# Tuning a minibinder against a C39 family peptidase

Our target is a C39 family peptidase from Lactobacillus delbrueckii, possibly one domain of a larger protein. The site is a patch of loops, rich in tryptophans, with prolines and small polar residues between them.

Here is the target: MRLNAAPIGQRPLVTGSEIVAARMMINYAGKKVNKCQAAAATPRSSNPNLGFIGNPYSWSGTWIAPSGMARLVQKYLGRYKIMTGASLSALKKQVFSGHPVVTWVSWVDNFPNHALLLTGYNKSRIYYNDPWTGKKSSMTSSTFWNHYAHLTWLGGNHRALSY

And here is our starting binder, 89 residues long: MEKYVDLLKKKAYEIVDEVLEENASELTEEEIKALKEKATKKLDYVREYVKRNKKKIKDPEFLEMAIERIKAHARAMMFWQVEEVKAAQ

Backbone model:
């Protein structure tokens, strides 16, 4: 089962994977927004629950948490679903309902932290759009779980956002 | 490779100390000690980062970028940890 969300690369947003993953989700949901509009509409803050830390166009940018990223989703879709704490089963159920899921992960593309748009699954694999490569990809469910469950040095893990 | 781990950790520790100093008036000495110990443990990810990028880290341009990213990450991490301690007071 796979949702047909169009992938797009995050450049020039060198640290903006959450923003671009959310942008792909918003576009899949039927609202037009490009990368520059998404970045401009994403709040900036030293508190990642309120906005993106630093400049997403710069390597000094760090990250934004689901509640901060939810502000962009709310702006374009009028709703959002914070799924932090979600099990793999819960993530699959959300995708089955027709809604892709932004997920926070460790060590994908050798980044300590990164974001992927979860778009599908089968019995053994998770399908996703990767903002870094700009491509659709997949990994085993256990590999995905390890990346998703082990992003602990940002004060938590199991971070997800949908609508 | 150890020299790059040491360099990046040193840059991160400088940020840890800076954030703790900026917040010292709102923290006890025991809280500062605990925050520093927790940060040291969490910064172990720097070793894995160097390992995964061992060819690229030798490039001066990449190393400059890595320093900036590690410093920014350390600042974000410390913001969260300090806020957690303050919320628990």
């Amino acid at each position: 089962m796979r949702l047909n969300a169009a992938p797009i690369g995050q450049r020039p947003l060198v640290t903006g994977s959450e923003i671009v993953a959310a942008r792909m989700m918003i576009n899949y949901a039927g609202k037009k927004v490009n990368k520059c509009q998404a970045a401009a509409a994403t709040p900036r803050s030293s508190n990642p629950n309120l906005g993106f830390i630093g400049n997403p166009y710069s390597w000094s940018g760090t990250w934004i948490a689901p509640s901060g990223m939810a502000r962009l989703v709310q702006k374009y879709l009028g709703r959002y679903k914070i799924m932090t704490g979600a099990s793999l089963s819960a993530l699959k159920k959300q995708v089955f309902s027709g809604h892709p899921v932004v997920t926070w992960v460790s060590w994908v593309d050798n980044f300590p932290n990164h974001a992927l748009l979860l778009t599908g699954y089968n019995k053994s694999r998770i399908y996703y759009n990767d903002p870094w490569t700009g491509k659709k990809s997949s990994m085993t469910s256990s590999t995905f779980w390890n990346h998703y469950a082990h992003l602990t040095w940002l004060g938590g893990n199991h971070r997800a956002l949908s609508y | 490779m150890e020299k790059y781990v040491d360099l990046l950790k040193k840059k991160a520790y400088e940020i840890v100390d800076e954030v703790l100093e900026e917040n010292a008036s709102e923290l006890t000495e025991e809280e500062i000690k605990a925050l520093k110990e927790k940060a040291t443990k969490k910064l172990d990810y720097v070793r894995e980062y160097v390992k995964r990028n061992k060819k690229k880290i030798k490039d001066p341009e990449f190393l400059e970028m890595a320093i900036e990213r590690i410093k920014a990450h350390a600042r974000a991490m410390m913001f969260w940890q300090v806020e957690e301690v303050k919320a628990a007071q």

The binder presents its second and third helices to those loops. A script picks mutations, and we compare each variant with the baseline, the best design so far. All structures and binding effects here are computed predictions and may be mistaken.

## 1. T40E

We begin on the binder's helix 2, where T40 has no steady contact with the target. Glutamate leaves the score essentially level. It finds no partner either, so the added charge probably sits too far away to matter. We keep threonine.

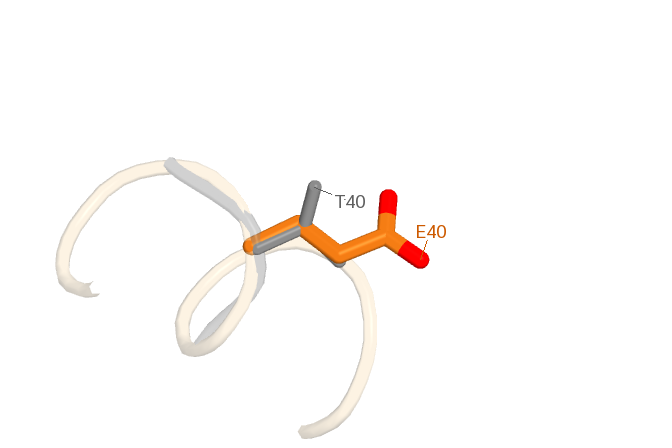
T40E has no target residue near enough to draw; close-ups show old side chains gray, new ones orange and target residues blue. In every panel, a dashed line is a polar contact in that particular model; a bond that most other predictions lack is treated as absent in the text.

## 2. R52F

Further along helix 2, R52 lies against the target's W107 and N110 and hydrogen-bonds to N110. With phenylalanine, the variant is far inferior by the score, and its placement becomes uncertain. A rigid ring presumably cannot replace arginine's reach and polar tip.

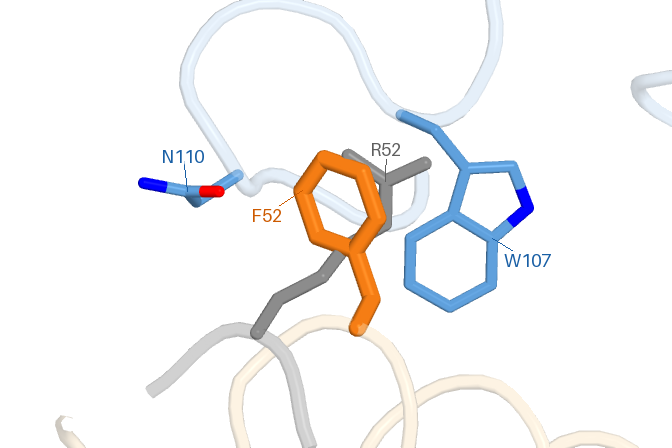
R52F beside target W107 and N110.

## 3. Y49L+R52L

Now two leucines replace R52 and Y49, which rests on the target's W107 and P112. The result is far inferior, with no reliable binding arrangement. We remove both an aromatic face and a polar tip, and this pair cannot tell us which matters more.

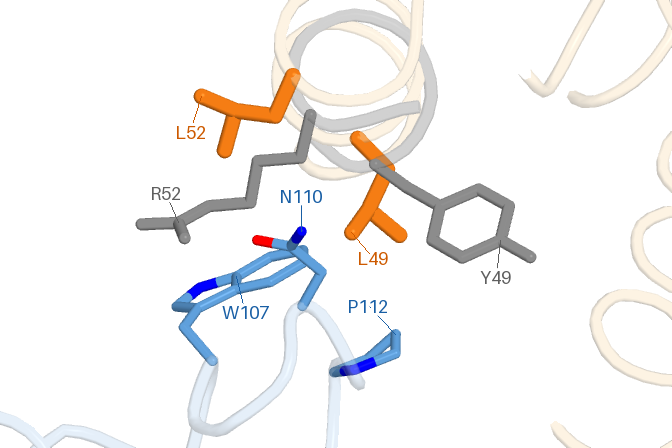
R52L and Y49L overlaid on the baseline pose, with target W107, N110 and P112.

## 4. W80Y

Over on helix 3, W80 touches the target's P48, N49 and W63. By the score, tyrosine is roughly a tie. It keeps P48 and trades the others for L154 and G155, suggesting room for either aromatic ring. The baseline retains tryptophan.

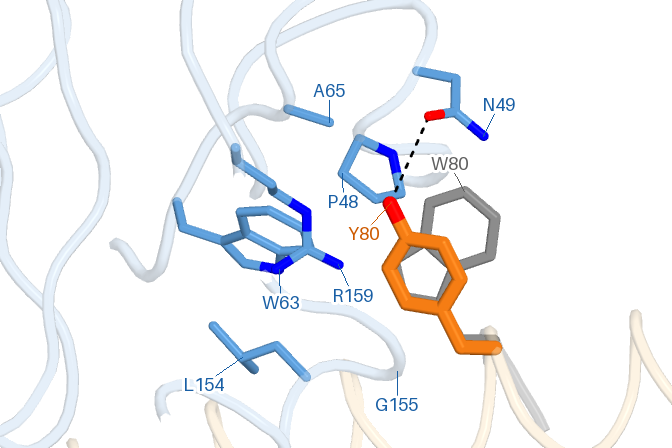
W80Y among target P48, N49, W63, L154 and G155.

## 5. E48R+W80Y

Take that tyrosine again, and add a charge reversal at E48, which leans on the target's W107 from helix 2. This variant is inferior by the score and cannot be placed confidently. Since W80Y alone makes little difference, suspicion falls on E48R.

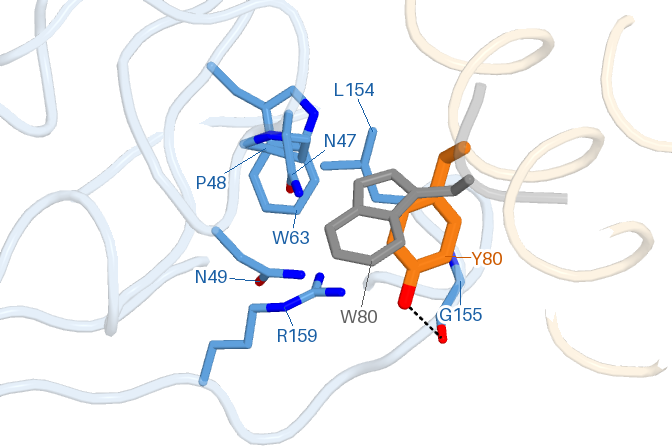
W80Y in the double mutant, near target P48, N49 and W63.

## 6. R69H

The binder's R69, on helix 3, reaches the target's T15 and W59. Histidine proves inferior, leaving the pose in doubt. Arginine can lay its long chain and flat, charged end against tryptophan, and the shorter, mostly neutral histidine may not manage that.

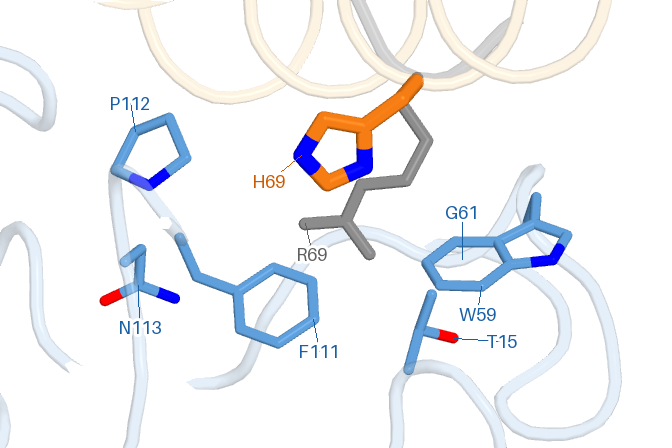
R69H with target T15 and W59.

## 7. R69G

What about glycine in place of that same arginine, against T15 and W59? The score rates it far inferior, and no dependable pose emerges. The side chain is gone altogether, and glycine may also loosen the helix.

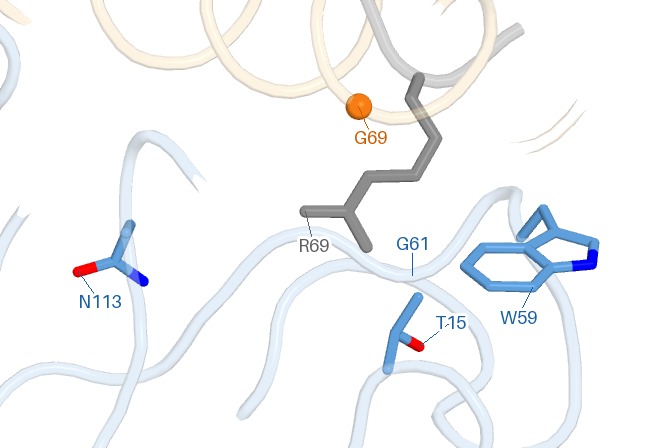
R69G near target T15 and W59.

## 8. F79H

Near the end of helix 3, F79 contacts the target's N47 and P48. Histidine is superior by the score, and F79H enters the baseline.

Curiously, H79 has no steady target contact. Elsewhere, the binder's R52 gains a hydrogen bond to the backbone of W107, and its A76 meets the target's I53. Perhaps losing phenylalanine lets the binder settle differently.

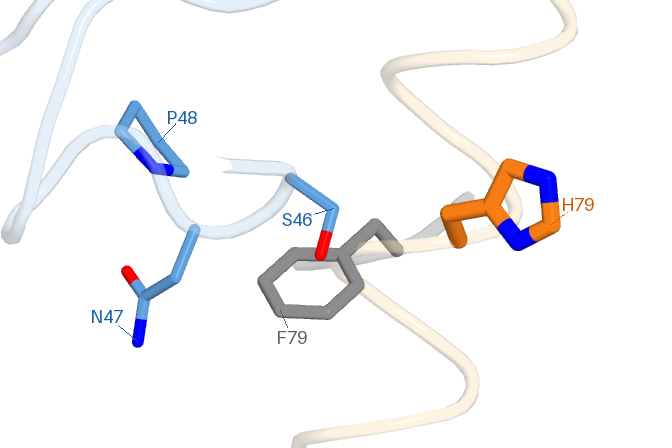
F79H beside target S46, N47 and P48.

## 9. K42R+A72Q

In this baseline, K42 on helix 2 only grazes the target's T152 through G155, while A72 on helix 3 sits against S60. Lengthening both gives a far inferior variant with no trustworthy pose. Glutamine might crowd S60, but we have not separated the mutations.

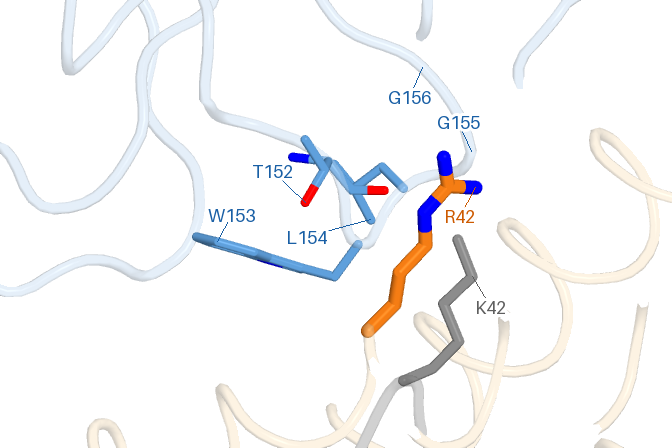
K42R in the double mutant, beside target T152 through G156.

## 10. M65E+A76R

Next we put charges at two helix 3 positions: M65, touching the target's W59, and A76, touching I53 and T62. By the score this is far inferior, and the docking is unresolved. Glutamate may suit tryptophan poorly, or arginine may overfill alanine's space, or both.

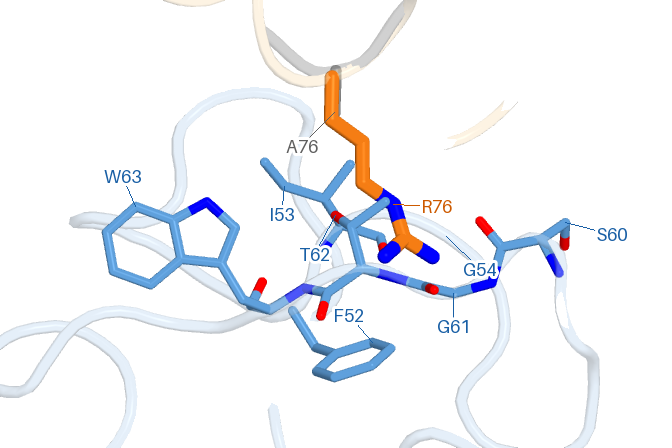
A76R overlaid on the baseline pose, near target I53 and T62.

## 11. R52L

Here leucine alone replaces R52, which now touches and hydrogen-bonds to both W107 and N110. Far inferior, says the score, with no convincing pose. So this mutation is costly even with Y49 intact. As with phenylalanine, hydrophobic bulk seems a poor substitute for a long, polar side chain.

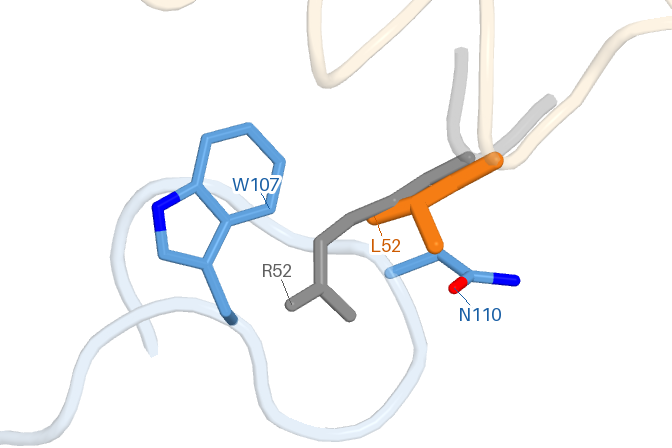
R52L next to target W107 and N110.

## 12. E68I

The binder's E68, on helix 3, merely brushes the target's S58, W59 and S60. Isoleucine comes out superior, so we carry E68I forward with F79H.

I68 settles against W59 and S60, plausibly giving the tryptophan a nonpolar partner where there was a charge. The gain comes even though R52 loses its hydrogen bond to the W107 backbone.

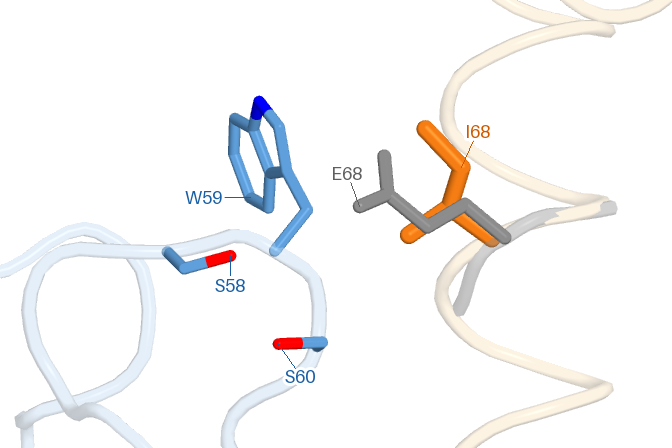
E68I with target S58, W59 and S60.

## 13. R69N

Back to R69, which now lies against the target's W59 and F111. The asparagine variant is far inferior by the score, its position uncertain. Polarity alone appears insufficient, probably because a short amide cannot span those two rings.

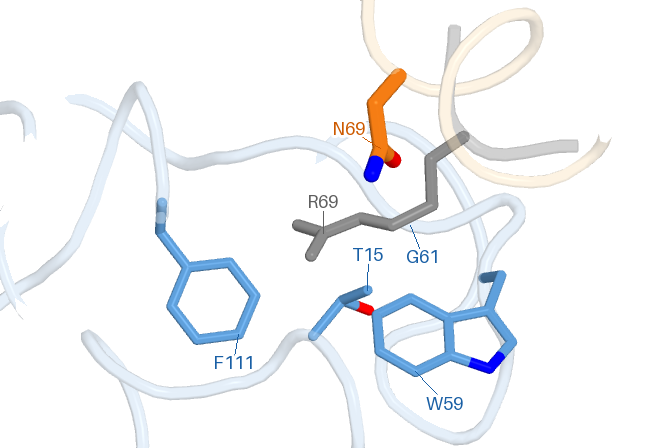
R69N near target T15, W59 and F111.

## 14. Y49E

On helix 2, we exchange Y49, still resting on W107 and P112, for glutamate. The outcome is far inferior, without a well-defined complex. Tyrosine offers tryptophan and proline a broad, flat surface, which a carboxylate is unlikely to replace.

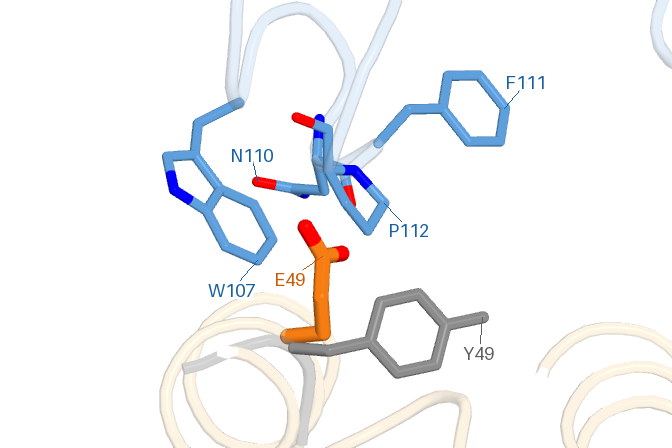
Y49E overlaid on the baseline pose, with target W107 and P112.

## 15. Y45N+R69K

One helical turn earlier, Y45 touches the target's W107, P112 and W153. It becomes asparagine, while R69, against W59 and F111, becomes lysine. The pair is far inferior by the score and has no secure placement. Lysine preserves the charge, but with the tyrosine also gone, we cannot judge whether charge suffices.

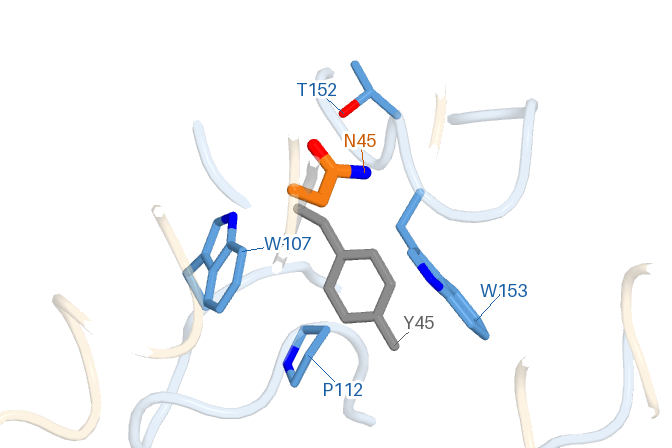
Y45N overlaid on the baseline pose, among target W107, P112 and W153.

## 16. Y45K+R69Q

At those same two contacts, we try lysine for the tyrosine and glutamine for the arginine. This too is far inferior, with an unreliable pose. Both replacements are flexible and polar, and may cover the target's rings poorly, though neither is tested alone.

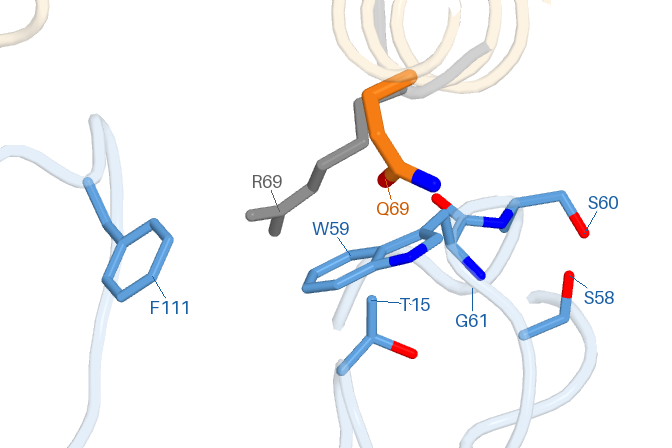
R69Q overlaid on the baseline pose, near target W59 and F111.

## 17. K42R+H73M

K42 skims the target's W153, L154 and G155, and H73 on helix 3 contacts T62 and W153. With arginine and methionine, the variant is superior by the score, and both mutations join the baseline.

R42 now lies against W153, while M73 keeps histidine's partners and adds W63 and L154. Flexible, nonpolar methionine may fill this space better, but the credit belongs to the pair. Since K42R is tolerated here, A72Q becomes the likelier problem in variant 9.

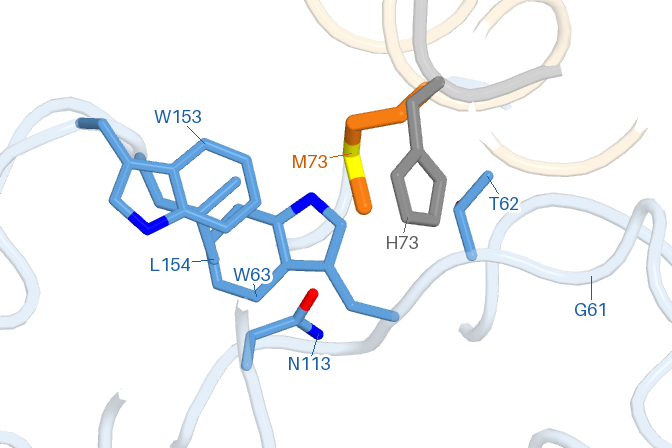
H73M among target T62, W63, W153 and L154.

## 18. E48K

Lysine replaces the binder's E48, which still touches W107. By the score, the variant is far inferior.

K48 keeps that contact, and R69 even gains a hydrogen bond to the backbone of the target's G61. However, R69 loses F111, and M73 loses W63 and L154. Together with E48R, this suggests that positive charge is unwelcome here, although the contacts don't explain why.

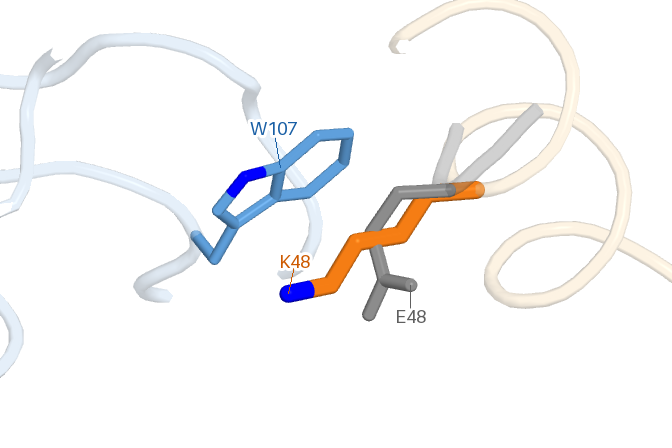
E48K beside target W107.

## What this target wants

The best design is variant 17, carrying K42R+E68I+H73M+F79H. It is far superior to the start by the score, and its interface is predicted with confidence.

Its sequence is: MEKYVDLLKKKAYEIVDEVLEENASELTEEEIKALKEKATKRLDYVREYVKRNKKKIKDPEFLEMAIIRIKAMARAMMHWQVEEVKAAQ

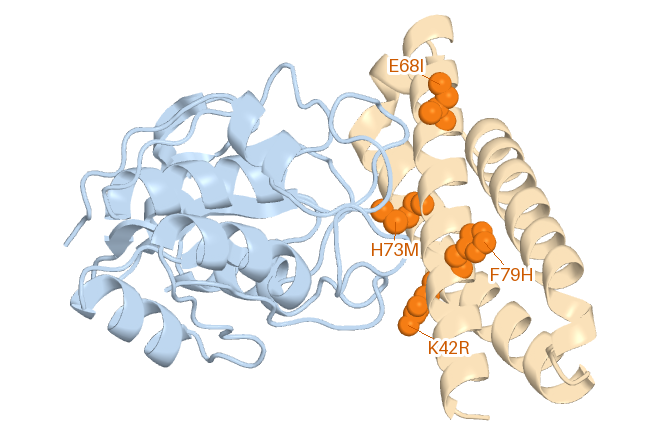
The final complex, with the target pale blue, the binder pale orange and the mutated side chains as orange spheres.

So, what do the predictions favor? Above all, they favor covering the target's tryptophans. On binder helix 2, that means Y45 and Y49 against W107 and P112, with Y45 also reaching W153, though only Y49 is tested alone. Keep the long, polar R52 beside W107 and N110, and glutamate at 48.

On helix 3, the predictions favor arginine at 69, spanning W59 and F111, with nonpolar M65 and I68 also meeting W59. Methionine at 73, paired with arginine at 42, suits the region around W153. Position 80 accepts tryptophan or tyrosine, and 79 does better with histidine than phenylalanine, despite making no steady contact.

The predictions argue against positive charge at 48, negative charge at 49, hydrophobic replacements at 52 and shorter side chains at 69. More tentatively, since the evidence comes from double mutants, avoid enlarging the alanines at 72 and 76, where helix 3 runs close to the target's loops.